# Mutating a minibinder against a Sandaracinus amylolyticus protein

The target is a putative transmembrane protein from Sandaracinus amylolyticus, possibly just one domain of it.

Target sequence: MDERAREIVDFWFAPEQERRWFDGGPEFDRLVQSRFGALVDSAIRGELDAWARTPRERLALVILLDQLARNVHRGDARMYAGDRKAQALALDAFDRGLDRELAWIERVFLSMPLMHSEDLAMHERLAAILAALDAECPSDQRAMQAAHAEQGAKYIEVIRRFGRFPHRNAILGRVSTPEEEALVREWAAQGALPIEPKRG

Starting binder: MLTRKEIERSARFYSNFFNMRMNRIRRAMENTTDPEERKRYAKQMRKIFKKFAGEIRPLMKQAKALKKGERRR

Computed backbone of the complex, before any changes:
Amino acid sequence: MDERAREIVDFWFAPEQERRWFDGGPEFDRLVQSRFGALVDSAIRGELDAWARTPRERLALVILLDQLARNVHRGDARMYAGDRKAQALALDAFDRGLDRELAWIERVFLSMPLMHSEDLAMHERLAAILAALDAECPSDQRAMQAAHAEQGAKYIEVIRRFGRFPHRNAILGRVSTPEEEALVREWAAQGALPIEPKRG
Amino acid sequence: MLTRKEIERSARFYSNFFNMRMNRIRRAMENTTDPEERKRYAKQMRKIFKKFAGEIRPLMKQAKALKKGERRR
């Protein structure tokens, strides 16, 4: 296993990192940028695609593209630049059963690119994956699974309704409809918006 | 039956999730000048706190009961 891929997986799943999965803040973003920023950009350029050969190296690549890119490029459209590749890597892994070699929590993060997709087909595939994750959920992960499943149910409805995530429109230079603006305000009032990107 | 470690992990999850949601609402409330929107945000914070208290209280009762059982053994 490539040592850089091992370092990413060990970093992300260290017990002290669970808090930062939810809200790491600017200090965490700076740590990730300093430590992994070059690797994130290499992953986006396709220079690490050989990591897709094994399940754990593929997981490291998915984390770079789907999770760490958001920390490194917060507030910039580049935070989403790895999303399509991460979706393809994740879908391929689940379709071939490669996720079965990973720990349950690692499978949750392998599925996250599908959660983040603006493609309805990816969310439909995710619904089946979430059902399997629920059936196999360890007793100490029930709260995580419930939150993950609730988010999946919420997000597929947004994609069915709008075909995209309205909260991304400003960063992506997309004009929002009045209905999309209303959803963003509703989610903000509920504390349900994903972490908003900060300007540089 | 949940172990003490499993209870502690669940409690950490609910606390992290609660803090995330509260921080997001606080930032939204600070960025608005509309007093009615601020009232709406404050109402949502109270609702989220009530839900969190309901999620955490049973876990704290379970953990307390397990400590008593551990001392008896």

All structures and effects here are computed predictions, not measurements.

## Arg9Met, Phe13His and Arg21Gln

Problem: Would Arg9Met, Phe13His and Arg21Gln in the binder's first helix be a predicted gain or loss for binding?

Solution: A large loss, with no reliable complex modelled. In the starting design, Arg9 forms a salt bridge with target Glu18, Phe13 rests against target Phe22, Ala143, Met144 and Ala147, and Arg21 hydrogen-bonds to the target's Gln190 backbone. Removing the charge pair or putting polar histidine on that nonpolar patch could each be costly.

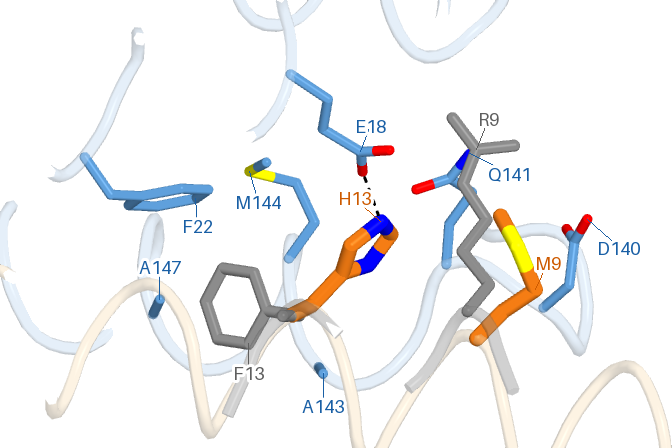
Phe13His and Arg9Met near target Glu18, Phe22 and Met144, with old side chains gray, new ones orange and target residues blue. Only one of the repeated predictions is pictured each time, with dashes for its possible hydrogen bonds; the discussion ignores those that don't recur across predictions.

## Arg21Gln and Arg24Ser

Problem: Would you expect Arg21Gln with Arg24Ser to destabilise the complex?

Solution: Yes, it is likely destabilised. Gln21 lies against target Gly191 but lacks the bond to Gln190. Arg24 contacts target Gly191 and hydrogen-bonds to the Leu193 backbone, whereas short Ser24 only grazes target Ala188 and Gly191. Either lost bond may matter.

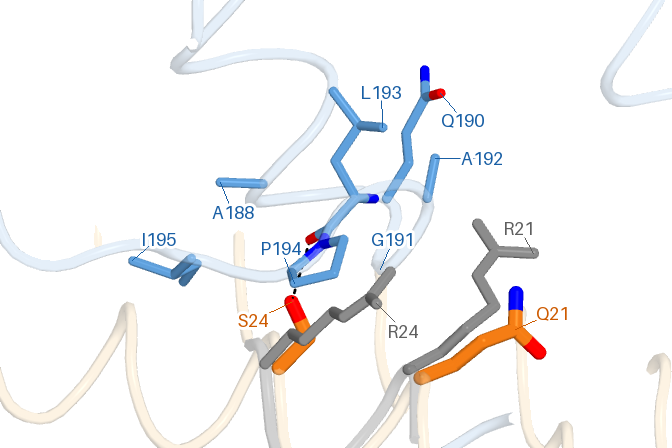
Arg24Ser and Arg21Gln beside target Gln190, Gly191 and Leu193.

## Met20Glu, Arg21His and Tyr41Ile

Problem: Consider Met20Glu, Arg21His and Tyr41Ile. Do they raise, lower or preserve predicted binding?

Solution: They lower it sharply, leaving no dependable docked structure. Met20 lies against target Phe22 and Asp23, so glutamate there may be repelled by the aspartate. Arg21's backbone bond and second-helix Tyr41's contact with target Ala189 are also at stake.

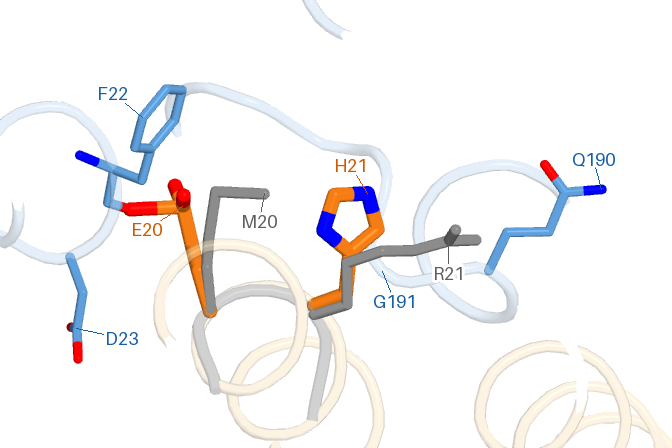
Met20Glu and Arg21His with target Phe22, Asp23, Gln190 and Gly191.

## Phe17Tyr and Arg24Trp

Problem: Would Phe17Tyr with Arg24Trp be a gain or a loss for modelled binding?

Solution: Neither one, so the starting design remains the baseline. Tyr17 keeps target Phe22 and adds Ala147 and Gln151. Trp24 gives up the backbone bond but spreads along target residues Gly191 to Pro194, while binder Arg27 gains a salt bridge with target Asp23. Gains and losses may cancel.

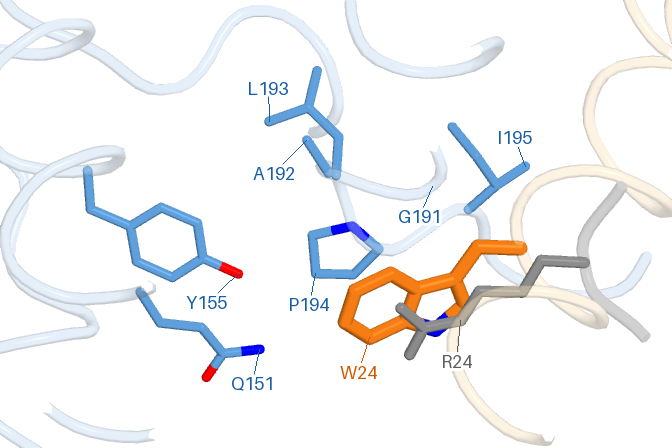
Arg24Trp along target Gly191, Ala192, Leu193 and Pro194.

## Arg24Tyr

Problem: Would you expect Arg24Tyr to destabilise the complex?

Solution: Yes, severely, as the prediction finds no trustworthy binding mode. Tyrosine may be unable to replace arginine's bond to the target's Leu193 backbone. That is an incomplete explanation, since tryptophan lacks the bond too and is tolerated alongside Tyr17.

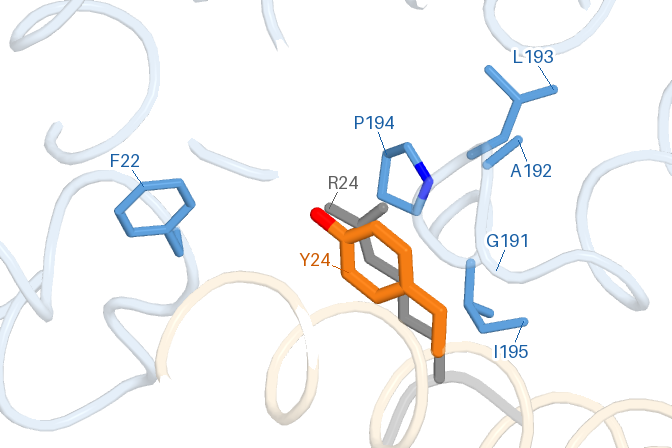
Arg24Tyr near target Gly191 and Leu193.

## Arg9Lys, Asn16Asp and Arg24Leu

Problem: Consider Arg9Lys, Asn16Asp and Arg24Leu. Is predicted binding raised, lowered or preserved?

Solution: Greatly lowered, and the binder's placement becomes uncertain. Lys9 keeps the charge that pairs with target Glu18, but Asp16 introduces a charge where asparagine meets target Arg19 and Phe22. Leucine's side chain cannot donate Arg24's hydrogen bond. No single cause is isolated.

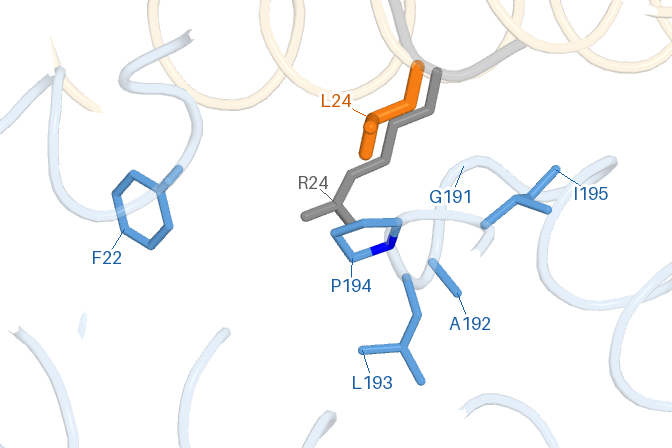
Arg24Leu near target Phe22, Gly191 and Leu193.

## Tyr14Val

Problem: Would Tyr14Val be a predicted gain or loss for binding?

Solution: A gain, and this mutant becomes the baseline. Tyr14 presses against target Ala143, which Val14 only brushes. Binder Ser10 now hydrogen-bonds to the target's Asp140 backbone, and binder Phe17 reaches target Ala147. The smaller side chain may let the helix settle better, although binder Glu6 loses its bond to target Ser139 and nears the like-charged Asp140.

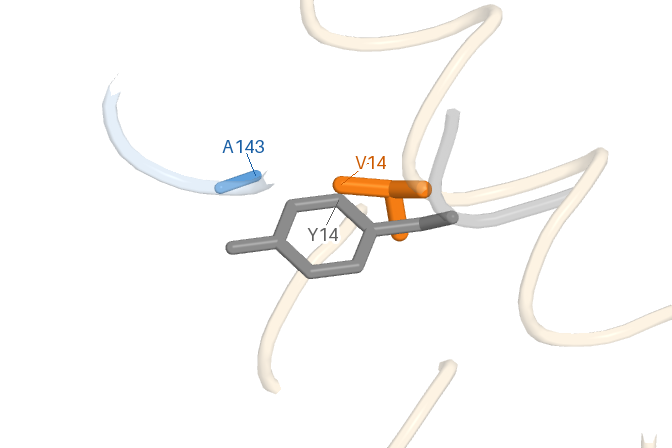
Tyr14Val opposite target Ala143.

## Ser10Asn and Asn16Met

Problem: Would you expect Ser10Asn with Asn16Met to destabilise the complex?

Solution: No, it is likely stabilised, and both mutations join the baseline. Ser10 bonds to the target backbone at Asp140, whereas Asn10 bonds at Ser139, Arg142 and Ala143. Its amide can both donate and accept hydrogen bonds, which suits exposed backbone. Met16 keeps the contacts with target Arg19 and Phe22 using a more hydrophobic side chain. Binder Glu6's unfavorable approach to target Asp140 also disappears.

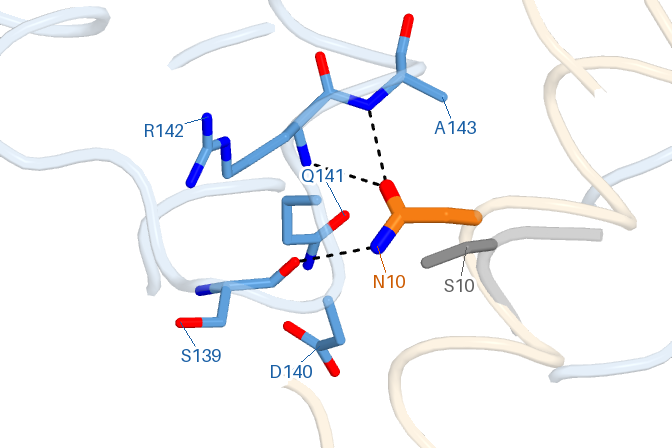
Ser10Asn beside target Ser139, Asp140, Arg142 and Ala143.

## Arg24Gln and Ile25Leu

Problem: Consider Arg24Gln with Ile25Leu. Do they raise, lower or preserve computed binding?

Solution: They lower it. Gln24 bonds to the target backbone at Ala192, replacing arginine's bonds at Phe22 and Leu193. Ile25 nestles against target Ala189, Gln190 and Gly191, while Leu25 only skims Ala188 and Gly191. Shorter reach at 24 or a looser fit at 25 could be responsible.

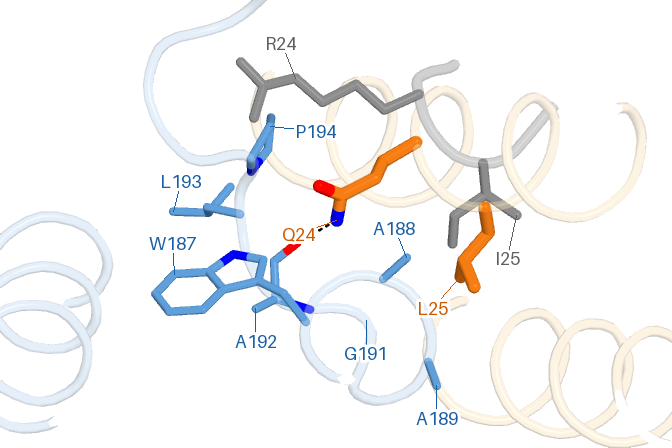
Arg24Gln and Ile25Leu along target Ala188 to Pro194.

## Asn10His

Problem: Would Asn10His be a gain or a loss for predicted binding?

Solution: A loss. His10 still touches target Arg142 and Ala143 but makes none of asparagine's backbone bonds, and binder Lys51 loses its salt bridge with target Glu150. The ring probably cannot reproduce the amide's bonding geometry.

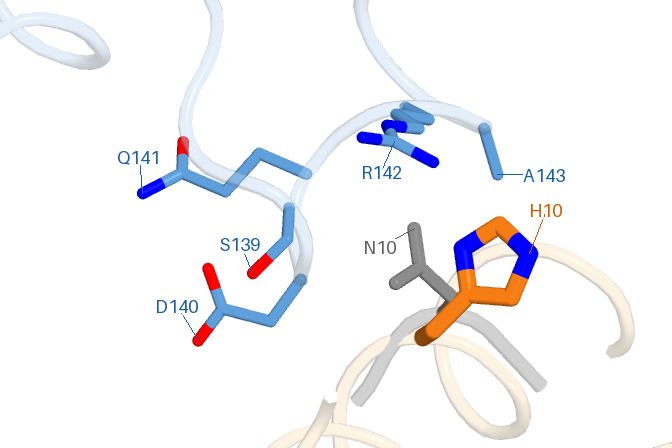
Asn10His beside target Ser139, Arg142 and Ala143.

## Phe17Met, Met20Ile and Arg21Lys

Problem: Would you expect Phe17Met, Met20Ile and Arg21Lys to destabilise the complex?

Solution: No, it is likely stabilised, and all three are carried forward. Met17 keeps target Phe22 but releases Met144 and Ala147. Ile20 keeps target Asp23 but leaves Phe22. Lys21 has no lasting contact, though Arg21 was by now only marginally engaged. Meanwhile, binder Phe13 regains target Phe22, Ala143 and Ala147, so slimmer neighbors may let its ring seat better.

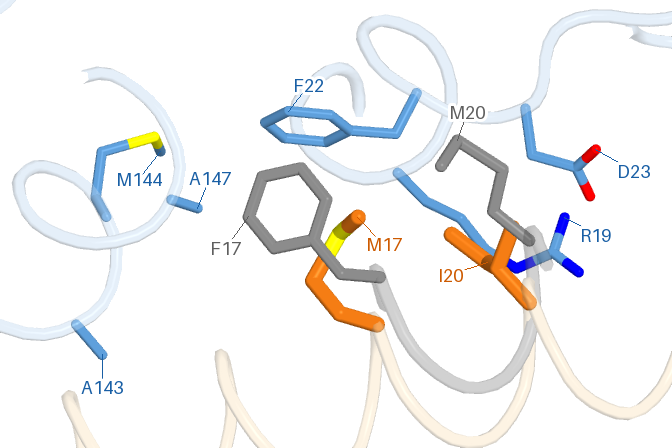
Phe17Met and Met20Ile with target Phe22, Asp23, Met144 and Ala147.

## Asn10Tyr, Phe13Met and Tyr41Trp

Problem: Consider Asn10Tyr, Phe13Met and Tyr41Trp. Is modelled binding raised, lowered or preserved?

Solution: Lowered substantially. Like histidine, Tyr10 forfeits the backbone bonds. Met13 retains only target Met144 from phenylalanine's patch, and binder Arg24 loses its salt bridge with target Asp23. Trp41 adds a bond to the target's Ala189 backbone, apparently too little to compensate.

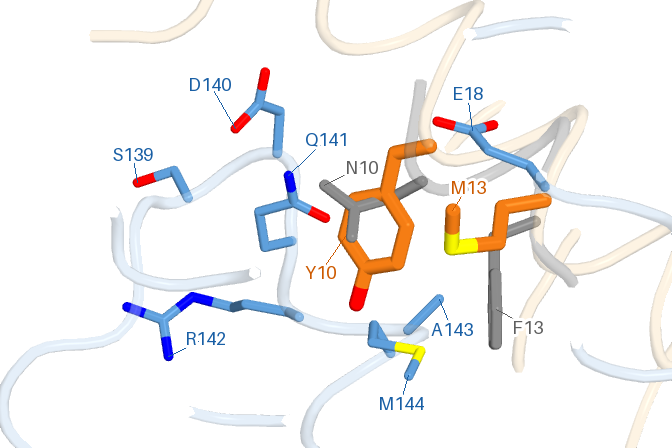
Asn10Tyr and Phe13Met with target Arg142, Ala143 and Met144.

## Arg40His

Problem: Would Arg40His be a predicted gain or loss for binding?

Solution: Neither, and the baseline stands. Arg40, on the second helix, has no persistent target contact, and histidine just grazes target Ala189. The position seems peripheral.

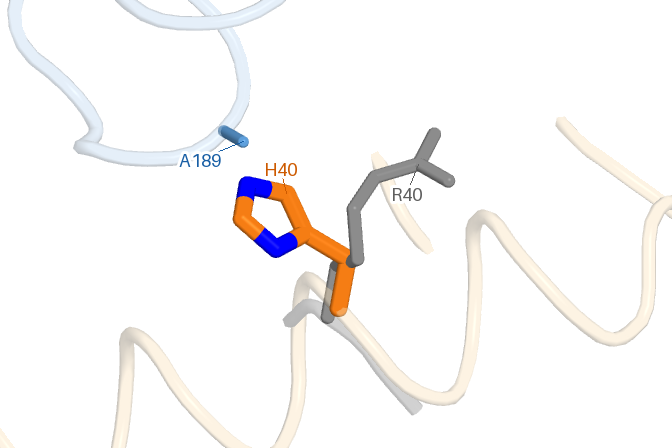
Arg40His near target Ala189.

## Arg40His and Lys68Ala

Problem: Would you expect Arg40His with Lys68Ala to destabilise the complex?

Solution: No, stability likely stays about the same, and neither is kept. His40 now hydrogen-bonds to target Glu186, but this bond is absent with Arg40His alone and may be fragile. Neither lysine nor alanine at 68 engages the target.

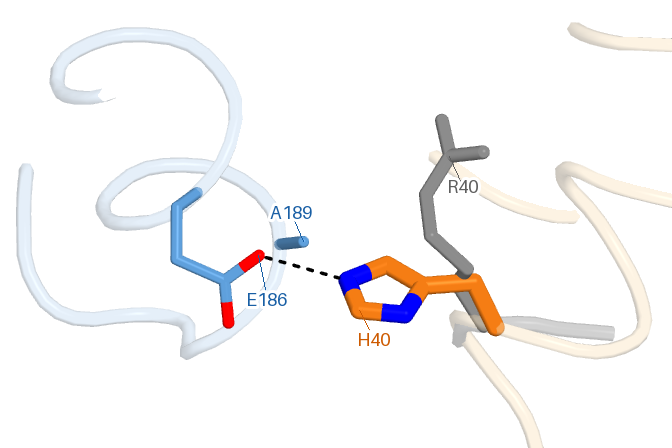
Arg40His with target Glu186 and Ala189.

## Met16Tyr, Arg24Val and Ile25Thr

Problem: Consider Met16Tyr, Arg24Val and Ile25Thr. Do they raise, lower or preserve predicted binding?

Solution: They lower it markedly. Val24 still touches target Gly191 but loses arginine's salt bridge with Asp23 and backbone bonds to Phe22 and Gly191, a plausible cause. Tyr16 and Thr25 gain bonds to the target backbone at Arg19 and Ala189, while losing contact with Glu18 and Gln190, respectively.

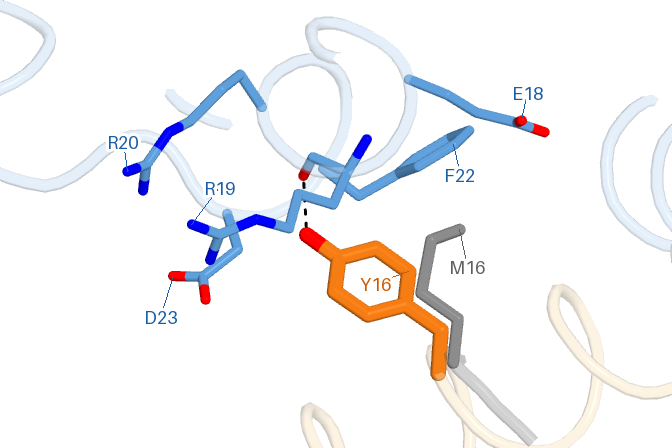
Met16Tyr with target Glu18, Arg19, Phe22 and Asp23.

## Glu30Ala and Arg71Ala

Problem: Would Glu30Ala with Arg71Ala be a gain or a loss for computed binding?

Solution: Neither, so the baseline is retained. Both positions stay clear of the target before and after. Binder Arg9 loses its salt bridge with target Glu18 without evident cost, suggesting that this pairing is not essential.

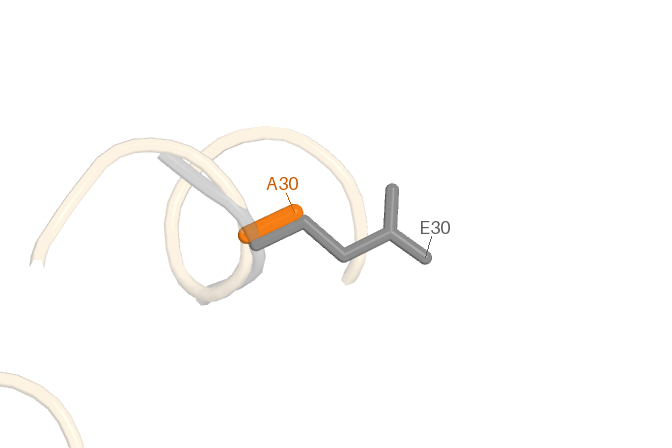
Glu30Ala, with no target residue close enough to draw.

## Gln44Asn

Problem: Would you expect Gln44Asn to destabilise the complex?

Solution: No, stability is likely about unchanged, and the baseline keeps glutamine. Asn44 preserves the contacts with target Ala189 and Gln190 and adds a bond to the Ala189 backbone. Either amide appears to suit this second-helix position.

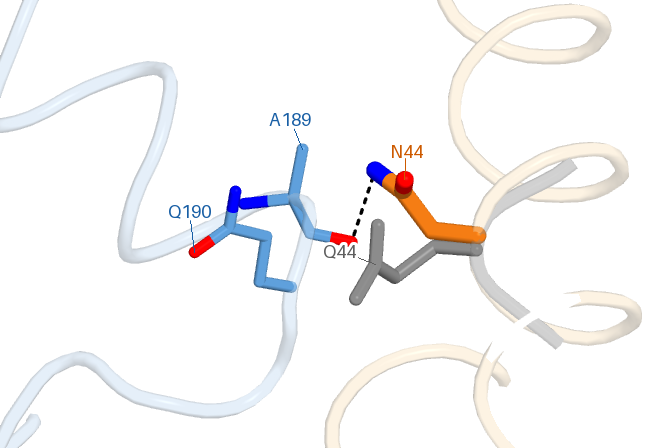
Gln44Asn against target Ala189 and Gln190.

## The resulting design

The best design carries Ser10Asn, Tyr14Val, Asn16Met, Phe17Met, Met20Ile and Arg21Lys. It is predicted to bind far better than the start, with a confidently modelled interface.

Final binder: MLTRKEIERNARFVSMMFNIKMNRIRRAMENTTDPEERKRYAKQMRKIFKKFAGEIRPLMKQAKALKKGERRR

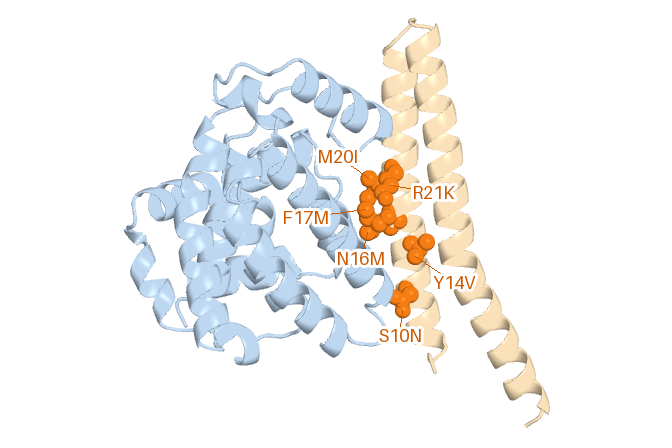
The whole complex, with the target pale blue, the binder pale orange and side chains that differ from the start as orange spheres.

## What the target wants

The predictions favor an interface carried by the binder's first helix. Asn10 offers an amide to the target backbone at Ser139, Arg142 and Ala143. Phe13 covers the target's nonpolar Phe22, Ala143, Met144 and Ala147, and Arg24 supplies a long, positive hydrogen-bond donor for target Asp23 and nearby backbone. Around them, valine is preferred to tyrosine at 14. Methionines at 16 and 17 and isoleucine at 20 also fit, though each arrives with other mutations.

Binder Ile25, Tyr41 and Gln44 meet the target around Ala189, while binder Arg9 and Lys51 pair with target Glu18 and Glu150. Binder positions 30, 40, 68 and 71 tolerate the changes tried.

The predictions argue against rings at binder position 10 and against replacing Arg24, where only tryptophan, paired with Tyr17, breaks even. On evidence from combined mutants alone, they also discourage replacing Phe13 or Ile25 and placing acidic residues at 16 or 20.